Antibody variants against the HPt domain of multistep phosphorelay regulator 1

The target is the HPt domain of multistep phosphorelay regulator 1 from Schizosaccharomyces pombe.

Target sequence: EHEFSKSIVWNYFEQAETTIADLQKALEAKDLKKLSSLGHFLKGSSAVLGLTKMRKVCERIQNYGSLRSRDGVMKLPSEEIALDLISKSLSVVNDFYKDARAY

Starting antibody Fv, numbered sequentially along each chain: VH: QVQLQQSGPRLVRPSQTLSLTCAISGDSVSSTVSSWSWIRQSPSRGLEWLGRTLYFEEWFNDYAVSVKSRITVNPDTSRNQFTLQLNSVTPEDTALYYCARGNSGPGVQAFDYWGQGTLVTVSS VL: QSALTQPASVSGSPGQSITISCTGTSSDGGGSGYLSWYQQHPDKAPKVLLYDVSKRPSGVSSRFSGSKSGNTASLTISGLQAEDQADYHCSSKGIIPNYVFGGGTKLTVL

No experiment stands behind the structures or binding outcomes described here; all are computed predictions.

1. Problem: What does VH F56Y do by adding a hydroxyl to a ring in CDR-H2? Solution: Predicted affinity probably falls. Neither the start nor the mutant can be placed reliably on the target, so contacts offer no explanation. The start remains the best design so far.

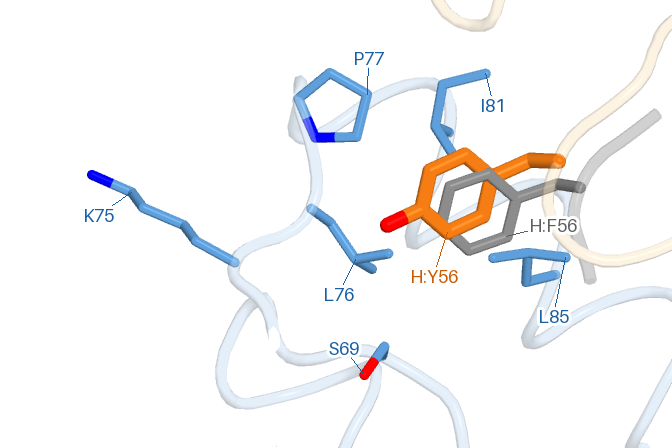
VH F56Y near target L76, P77, I81 and L85, with the old side chain gray, the new one orange and target residues blue. Only one of the repeated predictions is pictured each time, with dashes for its possible hydrogen bonds; the description keeps to bonds found in a majority of the models.

2. Problem: How does the start respond to VH E57Q in CDR-H2, VL G30Q in CDR-L1 and VL P97Y in CDR-L3? Solution: The modelled interaction probably gets weaker. A charge, a flexible glycine and a rigid proline go at once, and with the binding mode still uncertain, none can be blamed. The swaps are dropped.

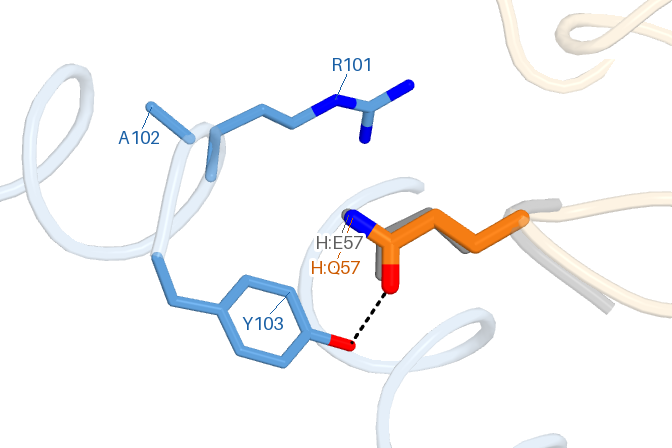
VH E57Q with target R101, A102 and Y103, the old binder overlaid on the new pose.

3. Problem: What happens when VH F56Y comes with VH S104R in CDR-H3 and VL G29V in CDR-L1? Solution: Predicted affinity rises, and this mutant becomes the best design so far. A defined complex now appears, with VH Y56 resting on a hydrophobic patch of target L76, P77, I81 and L85. VH R104 makes a backbone hydrogen bond to target S78, lies against target E80 and I81, and forms salt bridges with target E80 and D84. VL V29 has no lasting contact. Arginine plausibly suits these acids, a helical turn apart, but this mutant alone cannot assign the credit. All three swaps carry forward.

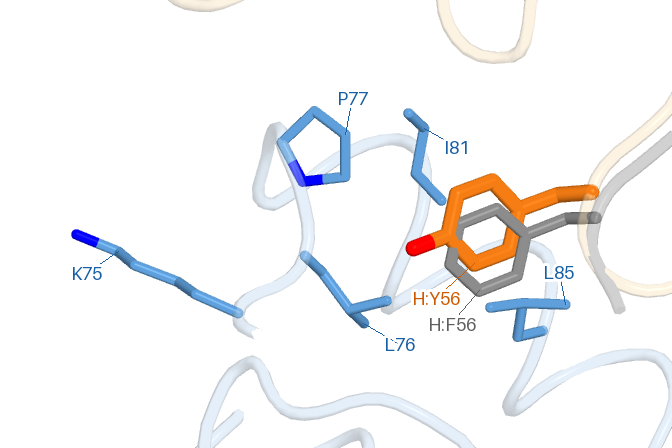
VH F56Y with target K75, L76, P77, I81 and L85.

4. Problem: What follows from VH R104L, which puts a branched hydrocarbon in CDR-H3? Solution: A large predicted loss. Leucine cannot form the salt bridges to target E80 and D84, and the complex is no longer well defined. In this background, the polar contacts seem to help hold the antibody in place. Arginine stays.

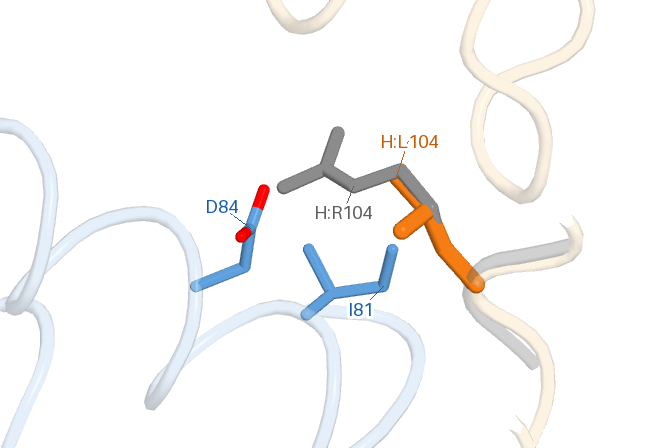
VH R104L with target I81 and D84, the old binder overlaid on the new pose.

5. Problem: How do VH V33T in CDR-H1 and VH A110G in CDR-H3 fare together? Solution: The pair is predicted to be harmful and is not kept. VH V33 sits against target P77, VH A110 has no regular partner, and the mutant has no dependable placement. Threonine may be too polar beside the proline ring, or glycine may loosen its loop.

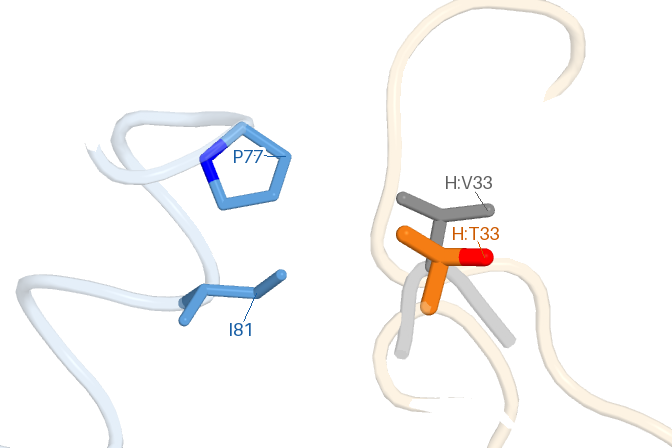
VH V33T with target P77 and I81.

6. Problem: What does an acid do in CDR-L3, as in VL I95E? Solution: Predicted affinity falls sharply. The isoleucine nestles against target L27, E28 and K30, whereas the mutant settles into no clear position. Glutamate could in principle pair with that lysine, but lost hydrophobic contact and repulsion from target E28 likely matter more. Isoleucine is retained.

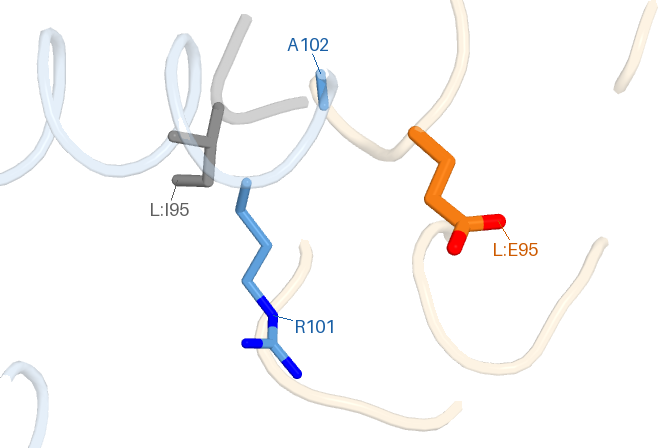
VL I95E with target R101 and A102, the old binder overlaid on the new pose.

7. Problem: What about an aromatic ring in CDR-H3, through VH R104F? Solution: The modelled interaction gets much weaker, and the swap is rejected. Phenylalanine offers bulk but nothing to pair with target E80 and D84, and no convincing complex emerges. Size alone apparently cannot replace the arginine's contacts.

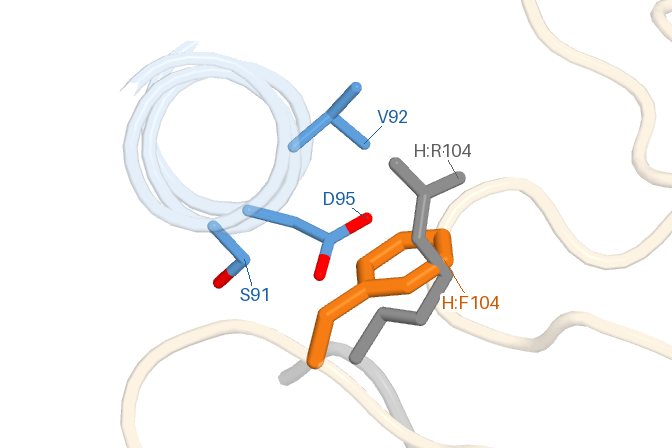
VH R104F with target S91, V92 and D95, the old binder overlaid on the new pose.

8. Problem: What is the net effect of VH F60T in CDR-H2, VH R104H in CDR-H3 and VL K93H in CDR-L3? Solution: The set is predicted to be about neutral. VH F60 leans on target L85 and K88, while threonine hydrogen-bonds to that lysine instead. VH H104 keeps the backbone bond to target S78 and the contact with target E80 and I81, with a hydrogen bond to E80 in place of the salt bridges. VL K93 bridges to target E80 and D84, but histidine only grazes E80. Elsewhere, VL S32 gains a hydrogen bond to the backbone of target E28. The new hydrogen bonds may offset the lost ion pairs. The best design so far is unchanged.

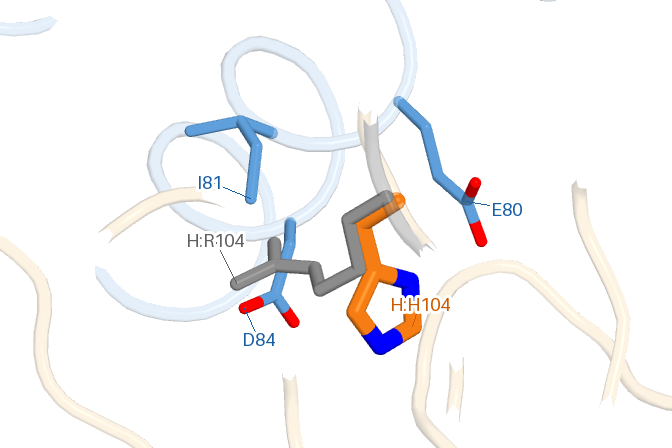
VH R104H with target E80, I81 and D84.

9. Problem: Which way do VL Y34L in CDR-L1 and VL K93N in CDR-L3 move the prediction? Solution: Toward a predicted loss, so neither is kept. VL Y34 lies against target K30 and E80, and VL K93 pairs with target E80 and D84. Without the ring and the charge, the docking becomes uncertain, and either swap could be responsible.

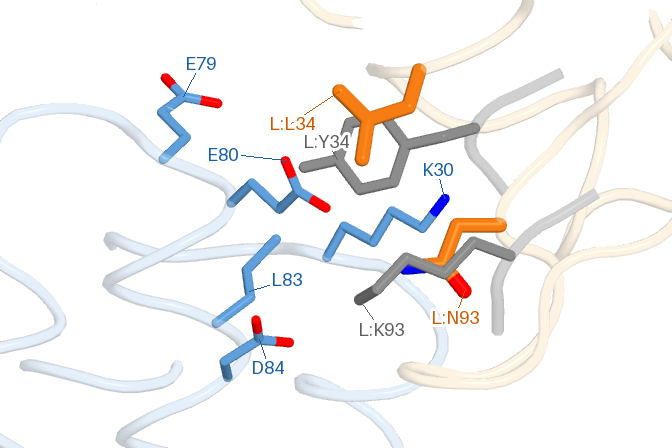
VL Y34L and VL K93N with target K30, E79, E80, L83 and D84.

10. Problem: And if VL K93N is paired with VH E57D in CDR-H2? Solution: This is predicted to be strongly deleterious. VH E57 hydrogen-bonds to target Y64 and the backbone of target R70, and forms a salt bridge with that arginine. Aspartate keeps the charge but may fall short, while asparagine again removes the charge facing target E80 and D84. No reliable complex is available to separate these effects, and both swaps are dropped.

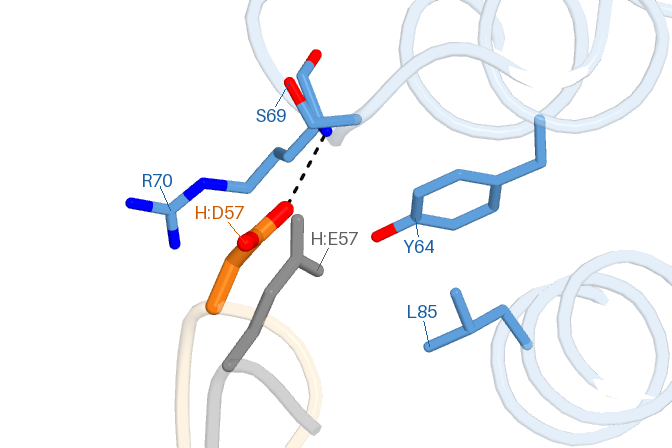
VH E57D with target Y64, S69, R70 and L85.

11. Problem: What happens when VH R104S restores the starting serine in CDR-H3? Solution: Predicted affinity falls steeply. Serine lacks the reach and charge to bridge target E80 and D84, and the defined binding mode disappears. VH Y56 and VL V29 are still present, so they appear insufficient to deliver the predicted gain of mutant 3 without the arginine, which stays.

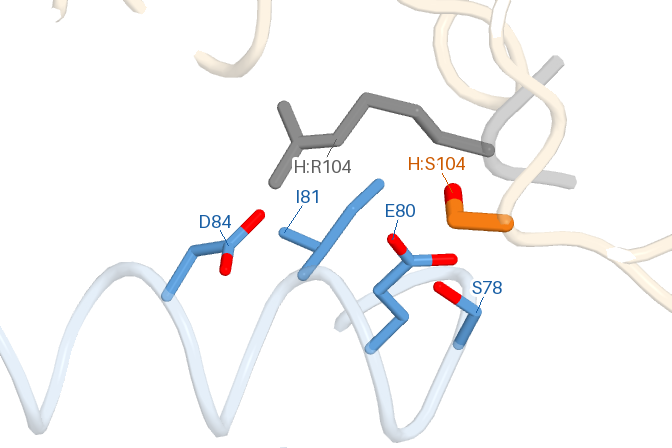
VH R104S with target S78, E80, I81 and D84.

12. Problem: How does VH R52N in CDR-H2 combine with VH R104N and VH V108K in CDR-H3? Solution: The result is a large predicted loss, and nothing carries forward. Both arginines form salt bridges to target D84, although VH R52 also sits near the like charge of target K88. VH V108 makes no consistent contact. Easing that repulsion and adding a lysine apparently cannot repay the lost bridges, though the mutant's placement is too uncertain to tell.

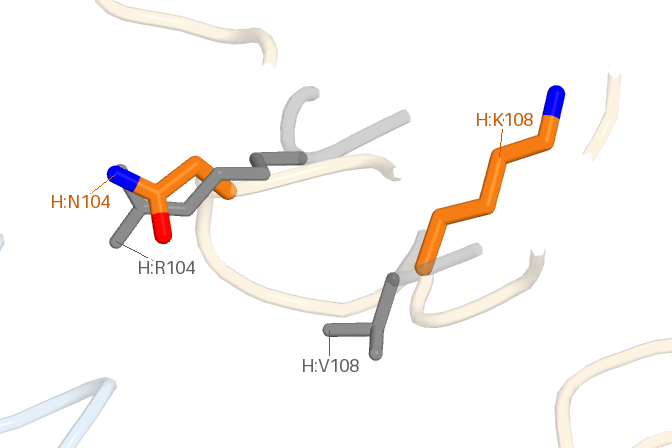
VH R104N and VH V108K, the old binder overlaid on the new pose, with no target residue close enough to draw.

13. Problem: What comes of VH L54W in CDR-H2 together with VH Q109R in CDR-H3? Solution: The modelled interaction gets much stronger, making this the best design so far. Neither old residue engages the target steadily. Now VH W54 spreads over target D84, L85 and K88, and VH R109 forms a salt bridge with target E80. In exchange, VH R104 loses its bridge to target E80, and VH E57 loses its hydrogen bond to target Y64 and its bridge to target R70. A broad ring on the helix and another cation near its acids plausibly outweigh these costs, but their separate shares are unknown.

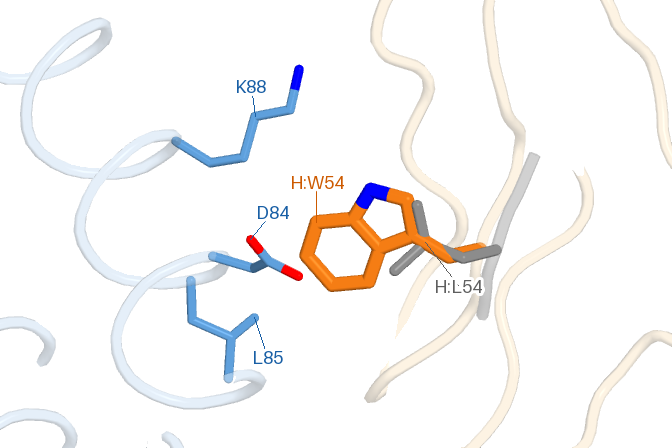
VH L54W with target D84, L85 and K88.

14. Problem: What does VL S27D do by placing a negative charge in CDR-L1? Solution: It is predicted to be slightly harmful. The serine only brushes target K30, and aspartate finds no steady partner. VL I95 and P97 gain contact with target E28 and S87, respectively, but VH R109 loses its salt bridge to target E80, which may explain the dip. Serine stays.

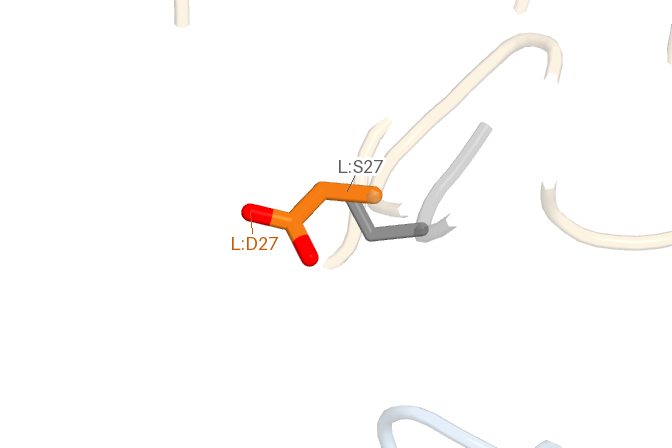
VL S27D, with no target residue close enough to draw.

15. Problem: What if two glycines gain side chains, through VH G107L in CDR-H3 and VL G31F in CDR-L1? Solution: Predicted affinity falls, and the glycines are retained. VH position 107 has no stable contact either way, and VL F31 merely skims target E28 and K30, the latter already within the glycine's reach. VL Y34 gains contact with target K30 and L83, while VH R109 rests against target E80 without its salt bridge. The added bulk may shift the loops while burying little itself.

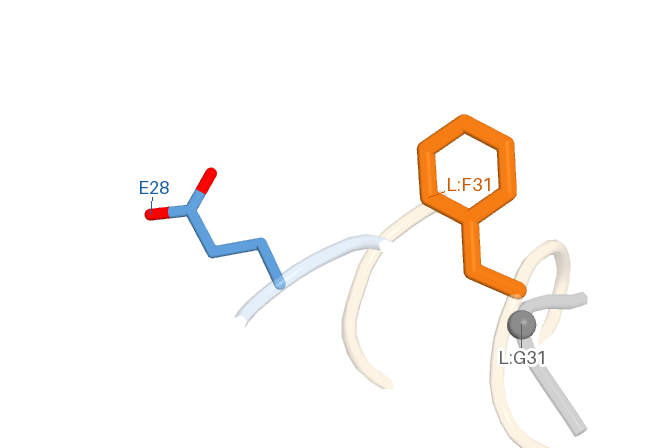
VL G31F with target E28.

16. Problem: How does VH E57D in CDR-H2 fare alongside VL V29G in CDR-L1? Solution: There is a slight predicted loss, and neither swap is kept. VH E57 hydrogen-bonds to the backbone of target R70, a residue the shorter aspartate hardly reaches. VL position 29 has no steady partner in either form. The bridge from VH R109 to target E80 also goes, and new contacts from VL Y34 and I95 seem not to compensate fully.

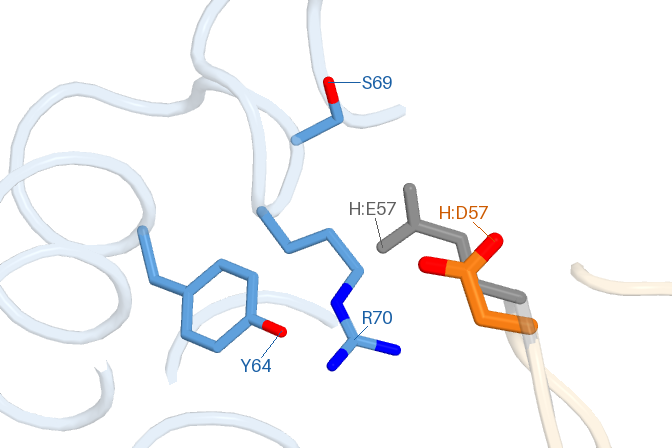
VH E57D with target Y64, S69 and R70.

17. Problem: What does VH R104L do in CDR-H3 of the best design so far? Solution: It is predicted to be beneficial and is kept. Leucine preserves the backbone hydrogen bond to target S78 and the contact with target I81, giving up the bridge to target D84 and the contact with target E80. VL I95 gains contact with target E28 and a backbone hydrogen bond to target S87, although VH W54 leaves target K88 and VH E57 nears the like charge of target D71. The same swap brings a large predicted loss in mutant 4, which lacks only VH W54 and R109. With those present, the acidic helix is probably held well enough for position 104 to favor a hydrophobic match to target I81.

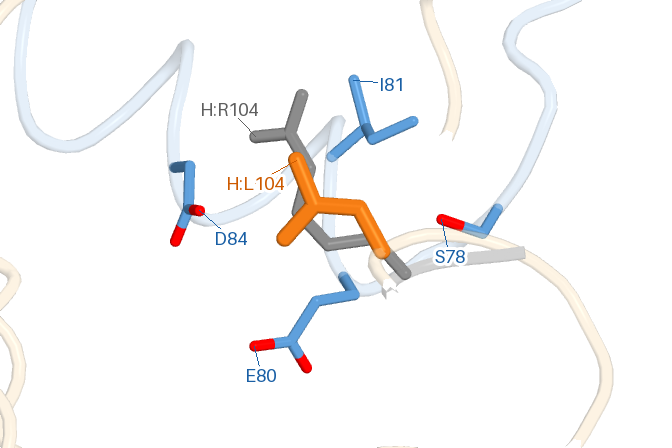
VH R104L with target S78, E80, I81 and D84.

Mutant 17 is the best design overall, a large predicted gain over the start. It carries VH L54W, F56Y, S104L and Q109R, and VL G29V.

Final sequence: VH: QVQLQQSGPRLVRPSQTLSLTCAISGDSVSSTVSSWSWIRQSPSRGLEWLGRTWYYEEWFNDYAVSVKSRITVNPDTSRNQFTLQLNSVTPEDTALYYCARGNLGPGVRAFDYWGQGTLVTVSS VL: QSALTQPASVSGSPGQSITISCTGTSSDVGGSGYLSWYQQHPDKAPKVLLYDVSKRPSGVSSRFSGSKSGNTASLTISGLQAEDQADYHCSSKGIIPNYVFGGGTKLTVL

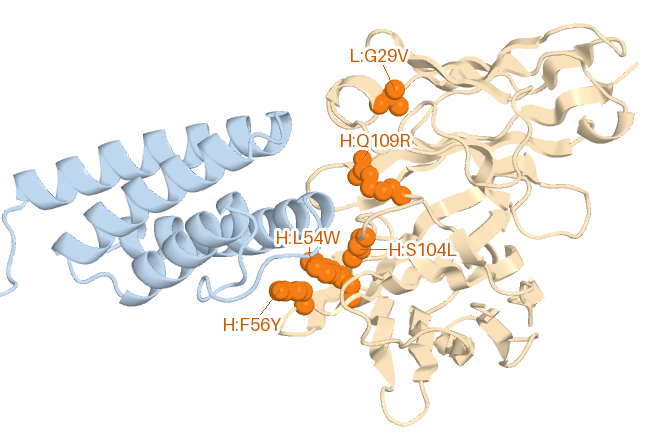
The whole final complex, with the target pale blue, the binder pale orange and side chains that differ from the start as orange spheres.

What, then, does this target want from a binder? The predictions favor positive side chains around target E80 and D84, supplied here by VH R52, VH R109 and VL K93. They also favor aromatic and hydrophobic cover for target L76, P77, I81 and L85, from VH V33, W54, Y56 and F60. At VH 104, leucine is preferred to arginine once VH W54 and R109 are present. Without them, arginine fares better than leucine, phenylalanine or serine, and histidine is tolerated in one combination.

At the edges, the favored model sets acids against basic residues: VH E57 and E58 at target R70, and framework VH D62 at target K88. Nonpolar VL I95 lies against target E28 and, like VL I96, makes a backbone hydrogen bond to target S87.

The predictions argue against an acid at VL 95 and against removing partners of target E80 and D84 without replacement. More tentatively, since these swaps come in combinations, they disfavor shortening VH E57 or adding bulk at VH G107 and VL G31.